Scientist: The target is a helix-turn-helix type 11 domain-containing protein from Arcobacteraceae, with this sequence: MEEKYFDLKFLLLEKLNLIEELSFIEAKKEKFESNDIVTSTRILTLIQNGTFTSSELAKKLNISRQAIHKSINNLCSKGYLLLHNEETIKKNKHIYITEKGKELLICRNNVMKKVEKTVKEKIGKDDFLKLKELLKKDWD

The starting minibinder is: VSATDVYFDTRIELQRAFRKARKRLKDEFERRLKENGGDEEANARAKADFDRRLEVVVSTQAEAVEALNAASSNAEESRTVKSEYLKFLESQ

In silico complex, binder last:
């Protein structure tokens, strides 16, 4: 009865909200001086993994170049990114992650490891790994 | 107390309050289904009411997160956002 009224969208929404709550709780324990460890790491992760231009970021995130430019400037002002003109790349500045940005990503990953440990303890390791396997599949 | 500390505390408190509000809606809906005893028309009305109220809570939570993020560098603004949205949730 209850299963036909609570669809996948509702179930995922509830679990995402729980994960966000746990992330903020764990982030507070890390005593990092910025809320950025939970709010602004997707761009940093892409850059750390080999995405170096705002054009590539805009494409991968499916947002405007103006929105990416604003986000990159904000992250630069916080010291997480640097813009550098490569002499061989005339129109797009290369974006580099700083040591402060790398430290932010390390802290974020530690937070998420603790959140995942909490979930594993509740649903069991085998079910947790199966859940992640299913989420990694293509659903389109 | 830093603006960052207030932001984290407020995000946690609001996240919990919105989750609690959605749980109240779910529990109320489940009670109505049990009371309806399989009556399809009554169940459809209960589901429609649940969906409508859930949509309001979900969209308001998105608004609250946006407002808090805009206020995140100012502890007093963050507390004002918290107070306003906690008052909203009392009516839900």
């Amino acid at each position: 009865m209850e299963e036909k009224y609570f669809d996948l969208k509702f179930l995922l929404l509830e679990k995402l909200n729980l994960i966000e709550e746990l992330s903020f709780i764990e982030a507070k324990k890390e005593k990092f001086e910025s809320n950025d460890i939970v709010t602004s790491t997707r761009i940093l992760t892409l850059i750390q993994n080999g995405t170096f231009t705002s054009s590539e970021l805009a494409k991968k995130l499916n947002i405007s170049r103006q929105a990416i430019h604003k986000s990159i400037n904000n992250l630069c002002s916080k010291g997480y990114l640097l813009l550098h003109n490569e002499e061989t790349i005339k129109k797009n500045k290369h974006i580099y992650i700083t040591e402060k940005g790398k430290e932010l990503l390390i802290c974020r990953n530690n937070v998420m490891k603790k959140v995942e440990k909490t979930v594993k303890e509740k649903i069991g390791k085998d079910d947790f790994l199966k859940l992640k396997e299913l989420l990694k599949k293509d659903w389109d | 107390v830093s603006a960052t500390d207030v932001y984290f505390d407020t995000r946690i408190e609001l996240q919990r309050a919105f989750r609690k509000a959605r749980k109240r809606l779910k529990d109320e809906f489940e009670r109505r289904l049990k009371e309806n005893g399989g009556d399809e028309e009554a169940n459809a009305r209960a589901k429609a009411d649940f969906d409508r109220r859930l949509e309001v809570v979900v969209s308001t939570q998105a608004e609250a997160v946006e407002a808090l993020n805009a206020a995140s560098s100012n502890a007093e603004e963050s507390r004002t956002v918290k107070s306003e949205y906690l008052k909203f949730l009392e009516s839900q």

Colleague: All the structures and binding changes here are computed predictions, not experimental observations.

Scientist: What does Y7F+L54Y do to the binder?

Colleague: It is predicted to improve binding and becomes the parent. On helix 1, F7 keeps the tyrosine's contacts with target F24 and N35. On helix 2, L54 reaches only target F10, whereas Y54 also meets L13 and hydrogen bonds to E14. That added reach is the likelier cause, though neither mutation is tested alone.

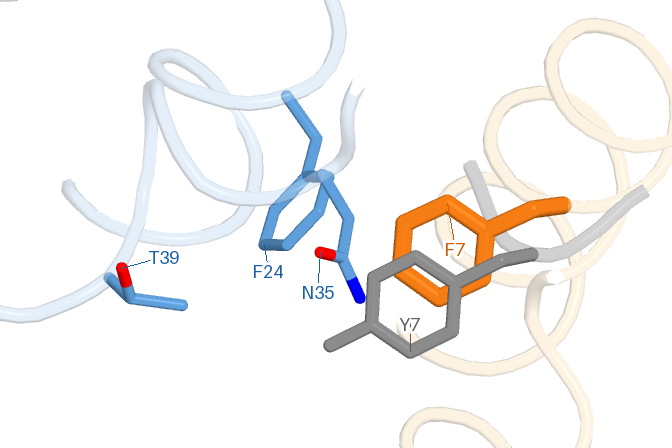
Y7F beside target F24, N35 and T39, with the old side chain gray, the new one orange and target residues blue. These views use one predicted model apiece and draw its polar contacts as dashes; the text follows the consensus of the predictions, so the two can differ.

Scientist: Next, R11M+Q15K+S59A?

Colleague: This candidate scores above the parent and replaces it. M11 lies against target F24 as the arginine does, but without a charge. K15 trades glutamine's hydrogen bond to the target's N17 backbone for a salt bridge with E20, and rests along E21 and F24. Lysine plausibly suits this acidic patch beside a ring. Position 59 makes no lasting contact either way.

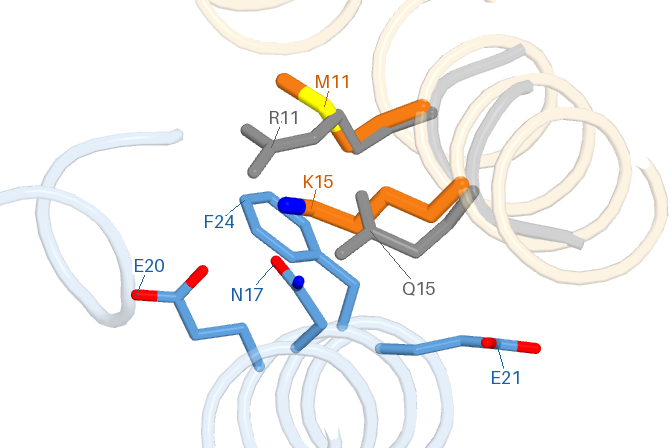
Q15K and R11M with target N17, E20, E21 and F24.

Scientist: And F7L+R19N+L33F?

Colleague: It is expected to be a weaker binder, so the parent stays. L7 loses the ring's contacts with target F24 and N35. N19 swaps a salt bridge with target E21 for hydrogen bonds to E21 and the N17 backbone, while F33 adds target M1 to its Y5 contact. The gains apparently fail to offset the losses.

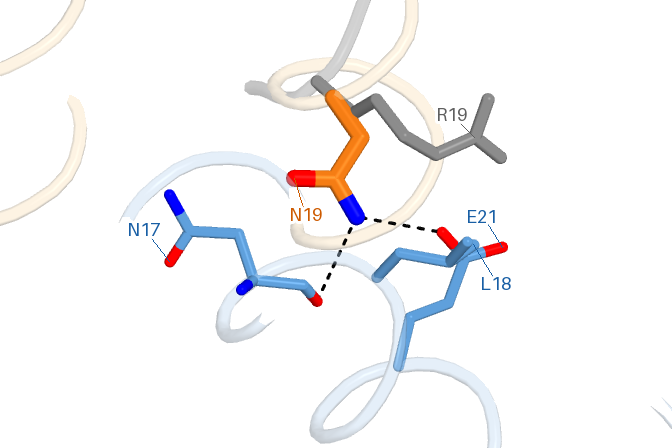
R19N with target N17, L18 and E21.

Scientist: What about F8G+K26E+K47R+Y54F?

Colleague: Predicted binding falls sharply, and the binder has no reliable placement. In the parent, F8 sits among target F24, A27, K28 and I37, which glycine has no side chain to fill. The candidate also reverses a charge beside target F6 and F10, alters the residue against Y5, and removes the hydroxyl that bonds to E14. Any of these could contribute.

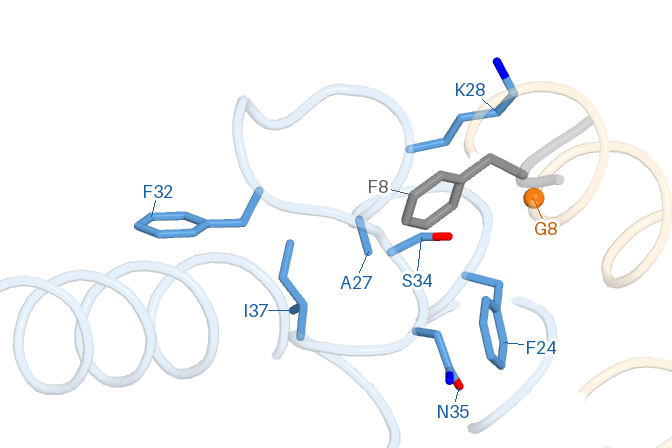
F8G with target F24, A27, K28, F32, S34, N35 and I37.

Scientist: How does M11L+K15L+F29V fare?

Colleague: It comes out far behind in the prediction. L11 still touches target F24, but L15 gives up the salt bridge to E20, and V29 keeps target F6 while losing Y5. Binder F7 also slips off F24. Thinner packing at both ends of the interface may compound the lost charge pair.

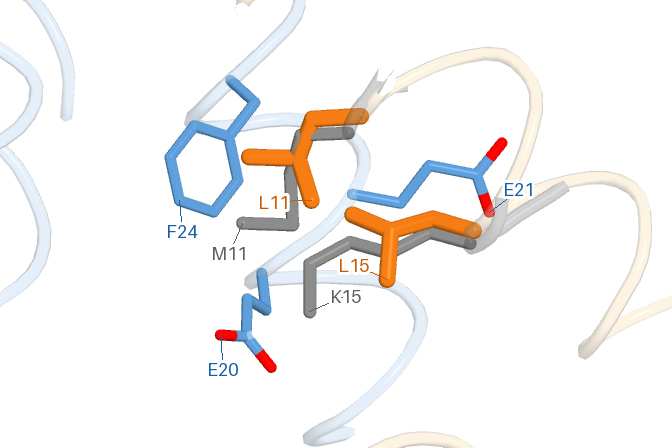
K15L and M11L with target E20, E21 and F24.

Scientist: Then I12T+R16F+R19T+K26E?

Colleague: This is predicted to impair binding severely, with no trustworthy arrangement to inspect. The parent's I12 rests on target F24, I25 and K28, and threonine is smaller and more polar. Both arginines that pair with target E21 go, and K26 turns acidic. Losing so much positive charge probably suits this glutamate-rich face poorly.

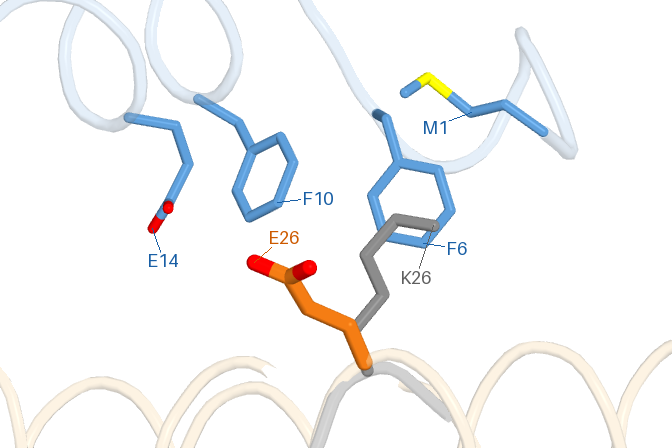
K26E, with the variant laid onto the parent's pose, near target M1, F6, F10 and E14.

Scientist: What happens with F8V+I12W+K15W+R22L?

Colleague: It scores far below the parent, and its position on the target is uncertain. Valine shrinks the side chain at 8, while two tryptophans may crowd target F24. The salt bridges from binder K15 to target E20 and from binder R22 to target E14 are also no longer possible.

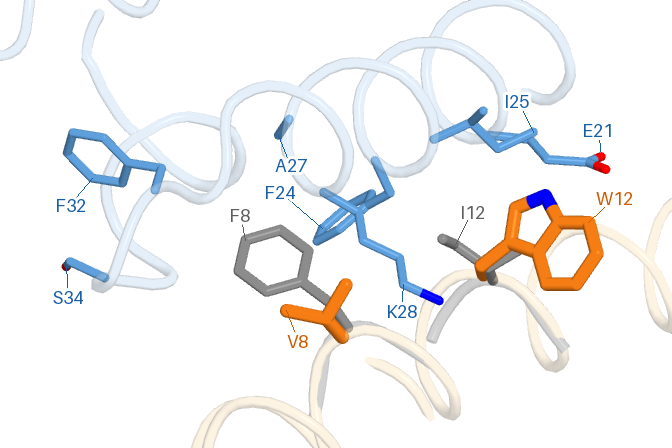
F8V and I12W, with the variant laid onto the parent's pose, near target E21, F24, I25, A27, K28, F32 and S34.

Scientist: And M11L+R16I+F50H?

Colleague: A much weaker binder is expected, again without a dependable pose. I16 cannot form arginine's salt bridge to target E21, and H50 puts a polar ring where phenylalanine lies against target F6 and F10. M11L, beside target F24, has now appeared in two poorly scoring candidates, but never alone.

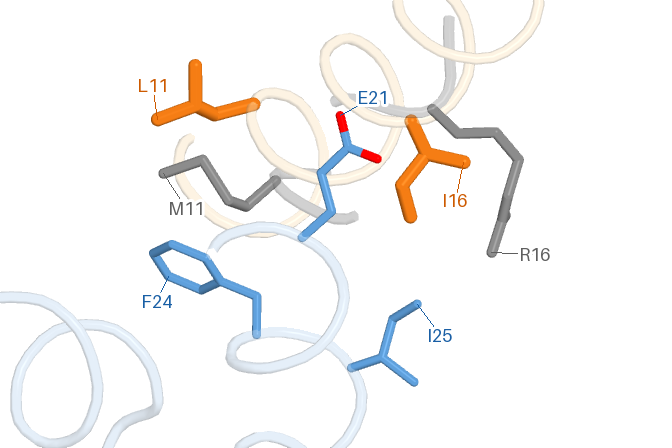
R16I and M11L with target E21, F24 and I25.

Scientist: What does R22A+S72E do?

Colleague: It is predicted to diminish binding. R22 lies along target E14 and N17 and pairs with E14's charge, whereas alanine only grazes E14. On helix 2, E72 keeps serine's hydrogen bond to target N35 but brings a negative charge near D36. Both changes look electrostatically unfavorable.

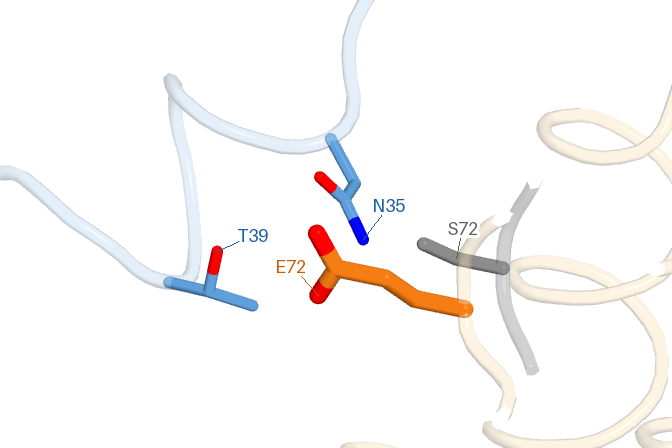
S72E with target N35 and T39.

Scientist: Next is T4N+F7Y+E30L+L33V.

Colleague: That is predicted to boost binding, and all four carry forward in the new parent. T4 hydrogen bonds to the target's E33 backbone, while N4 bonds to the backbone of F32 and S34. The restored Y7 touches target F24 and S34. L30 keeps target F6 and adds E2, plausibly helped by shedding a negative charge near that glutamate. V33 stays on target Y5. The credit can't be divided among them.

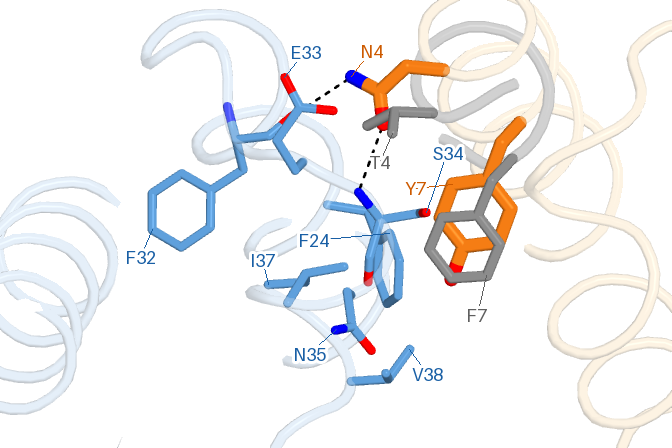
T4N and F7Y with target F24, F32, E33, S34, N35, I37 and V38.

Scientist: How about F8A+K47P?

Colleague: It scores below the new parent. F8 now nestles among target F24, A27, K28, I37 and the F32 to S34 stretch, and alanine retains only K28. P47 still touches target Y5, but proline may distort helix 2, and nearby binder E40 and N43 lose their bonds to target K4 and Y5.

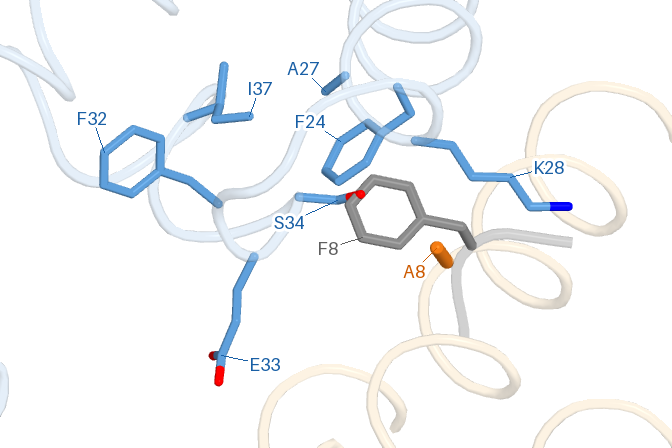
F8A with target F24, A27, K28, F32, E33, S34 and I37.

Scientist: And R22K+K47L?

Colleague: Predicted binding is essentially unchanged, so the parent is kept. K22 loses the salt bridge to target E14 and only brushes N17, though binder K26 picks up contacts with F10 and E14. L47 sits on target Y5 as lysine does. This suggests the R22 bridge can be spared and position 47 needs no charge.

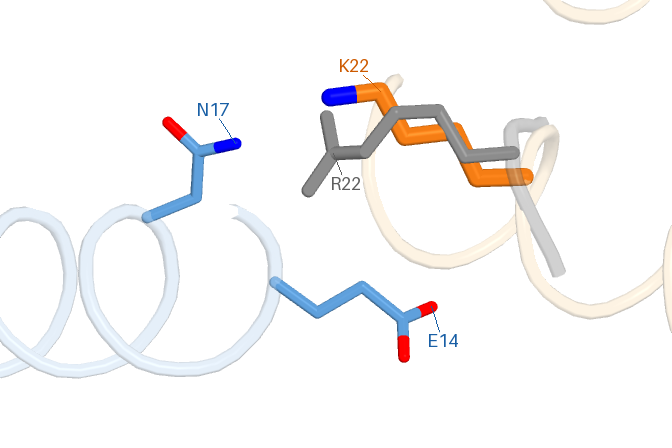
R22K with target E14 and N17.

Scientist: What of I12L+R22Q+Y54K+N69R?

Colleague: It trails far behind in the prediction. L12 keeps target F24 and I25 but loses K28. Q22 and K54 both give up bonds to target E14, although K54 still meets F10. R69 finds no steady partner. Binder N4 and Y7 also lose contacts, so the cost may be spread along the interface.

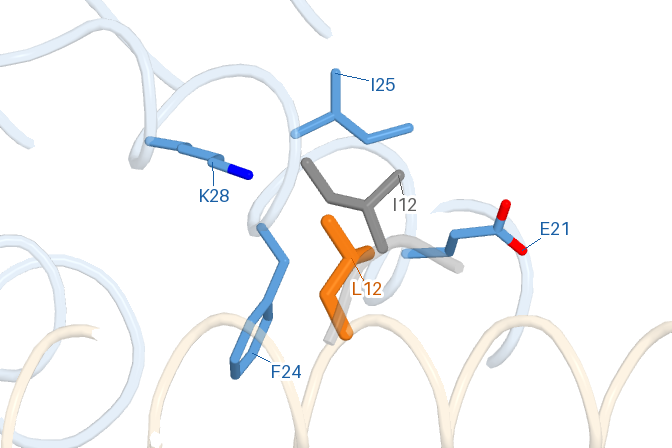
I12L with target E21, F24, I25 and K28.

Scientist: Then I12T+E40M?

Colleague: This one is expected to be a far weaker binder. T12 holds only target I25, losing F24 and K28, and M40 forfeits the salt bridge to target K4. A small polar side chain seems a poor cover for the greasy F24 and I25 surface, though the mutations aren't separated.

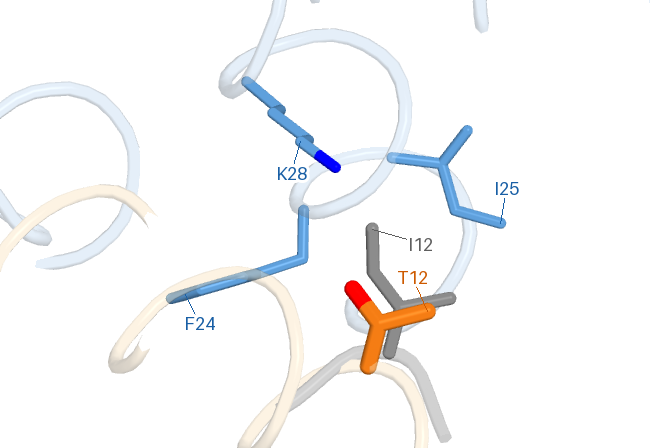
I12T with target F24, I25 and K28.

Scientist: What does K15E+K26N give?

Colleague: A large drop in predicted binding. E15 hydrogen bonds to the target's E21 backbone, but leaves F24 and sets its charge near E20. N26 loses this parent's salt bridge to target E2 and its contact with F6. Both lysines seem to serve twice, placing carbon against a ring and positive charge near glutamates.

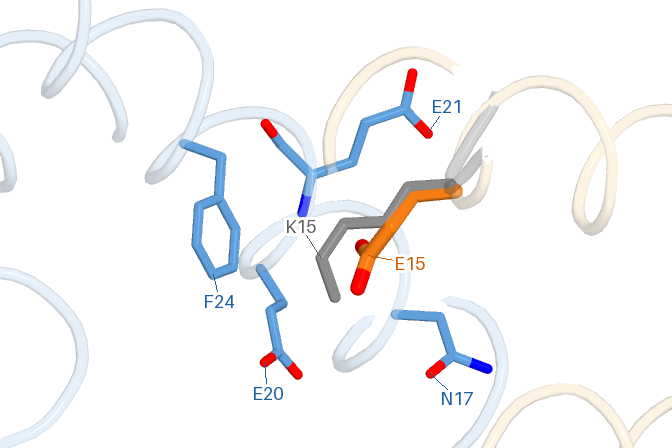
K15E with target N17, E20, E21 and F24.

Scientist: And D9E+I12E+R22H+S72M?

Colleague: It scores well below the parent, by a large margin, and the binder shifts on the target. E9 loses aspartate's salt bridge to target K28, and E12 leaves F24, I25 and K28 for N35 and T39. H22 drops the bridge to target E14, while M72 lands on Q66 and K70. A charge at the formerly hydrophobic position 12 may drive the move.

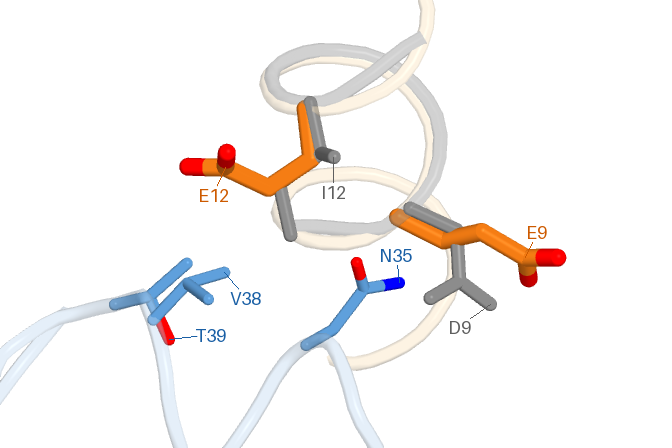
I12E and D9E, with the old binder laid onto the new pose, near target N35, V38 and T39.

Scientist: How does F8G+R19Q+R22K+F29M do?

Colleague: It is predicted to impair binding heavily. G8 loses all of phenylalanine's contacts, and Q19 and K22 lose the salt bridges to target E21 and E14. M29 still covers target Y5 and F6. Since R22K appears earlier in a neutral candidate, the vacancy at 8 and the lost charge at 19 are stronger suspects.

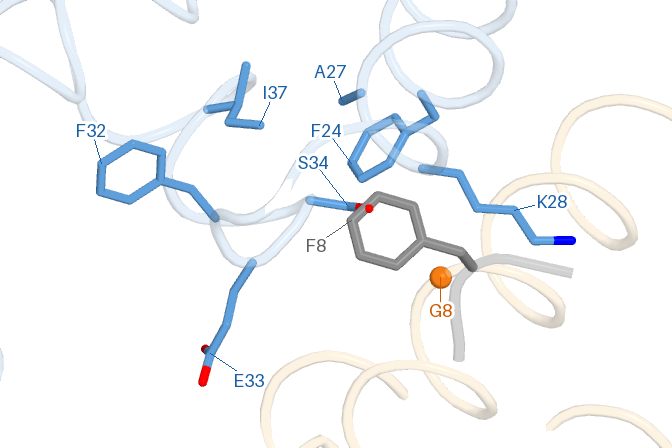
F8G with target F24, A27, K28, F32, E33, S34 and I37.

Scientist: What about F8R+L30Y?

Colleague: The prediction puts it far behind. R8 keeps only target K28 and S34, and its positive charge sits close to K28's. Y30 holds target F6, adds M1 and hydrogen bonds to E2. That points toward position 8, where bulk without hydrophobic character appears insufficient.

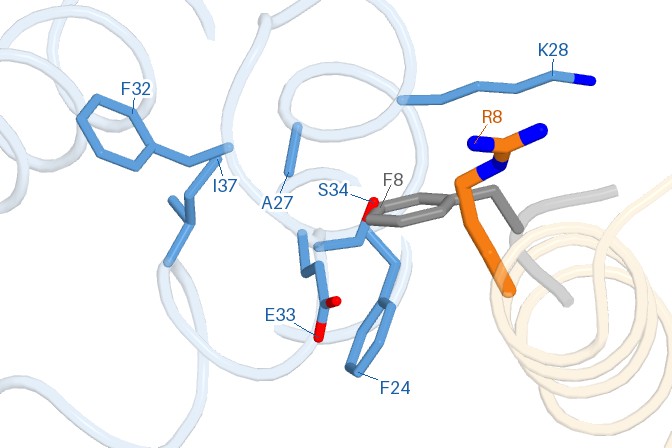
F8R with target F24, A27, K28, F32, E33, S34 and I37.

Scientist: And N4F+F29L+E40D+N43S?

Colleague: It scores about level with the parent, which stays. F4 replaces backbone hydrogen bonds with packing on target E33, S34 and N35, and L29 keeps Y5 and F6. The shorter D40 and S43 lose their bonds to target K4 and Y5. Those bonds may be minor, or offset by new packing, including binder Y54 and V58 on target L13.

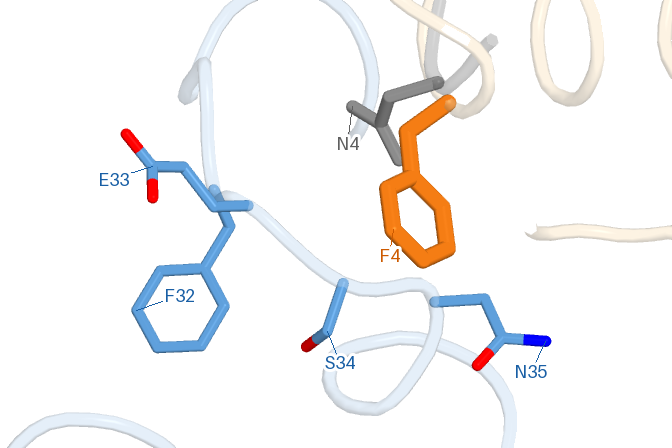
N4F with target F32, E33, S34 and N35.

Scientist: Which design is best overall?

Colleague: The parent carrying T4N+R11M+Q15K+E30L+L33V+L54Y+S59A, with Y7 restored. It scores far above the start, and its interface is confidently predicted. Its sequence is: VSANDVYFDTMIELKRAFRKARKRLKDEFLRRVKENGGDEEANARAKADFDRRYEVVVATQAEAVEALNAASSNAEESRTVKSEYLKFLESQ

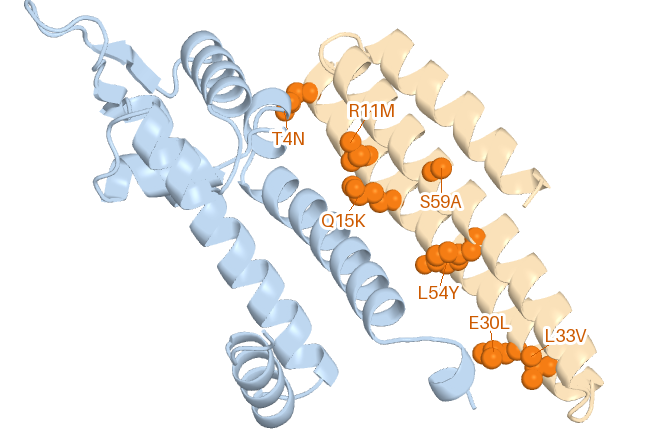
The whole final complex, with the target pale blue, the binder pale orange and side chains that differ from the start as orange spheres.

Scientist: So what does this target want from a binder?

Colleague: The predictions favor covering two hydrophobic patches and complementing the acidic stretch between them, though mutations come in groups and single roles are inferred. Around target F24, they favor phenylalanine at binder position 8 and isoleucine at 12, flanked by an aromatic at 7 and methionine at 11. Around target Y5, F6 and F10, they favor phenylalanine or leucine at 29, hydrophobic residues at 30 and 33, phenylalanine at 50, and a tyrosine at 54 that can reach E14.

Positive side chains at binder 15, 19 and 26 suit target E20, E21 and E2, while binder D9 complements target K28. Positions 4, 22, 40, 43 and 47 look more flexible. The predictions argue against small or charged residues at 8, polar ones at 12, acids facing the target's glutamates, and proline within helix 2.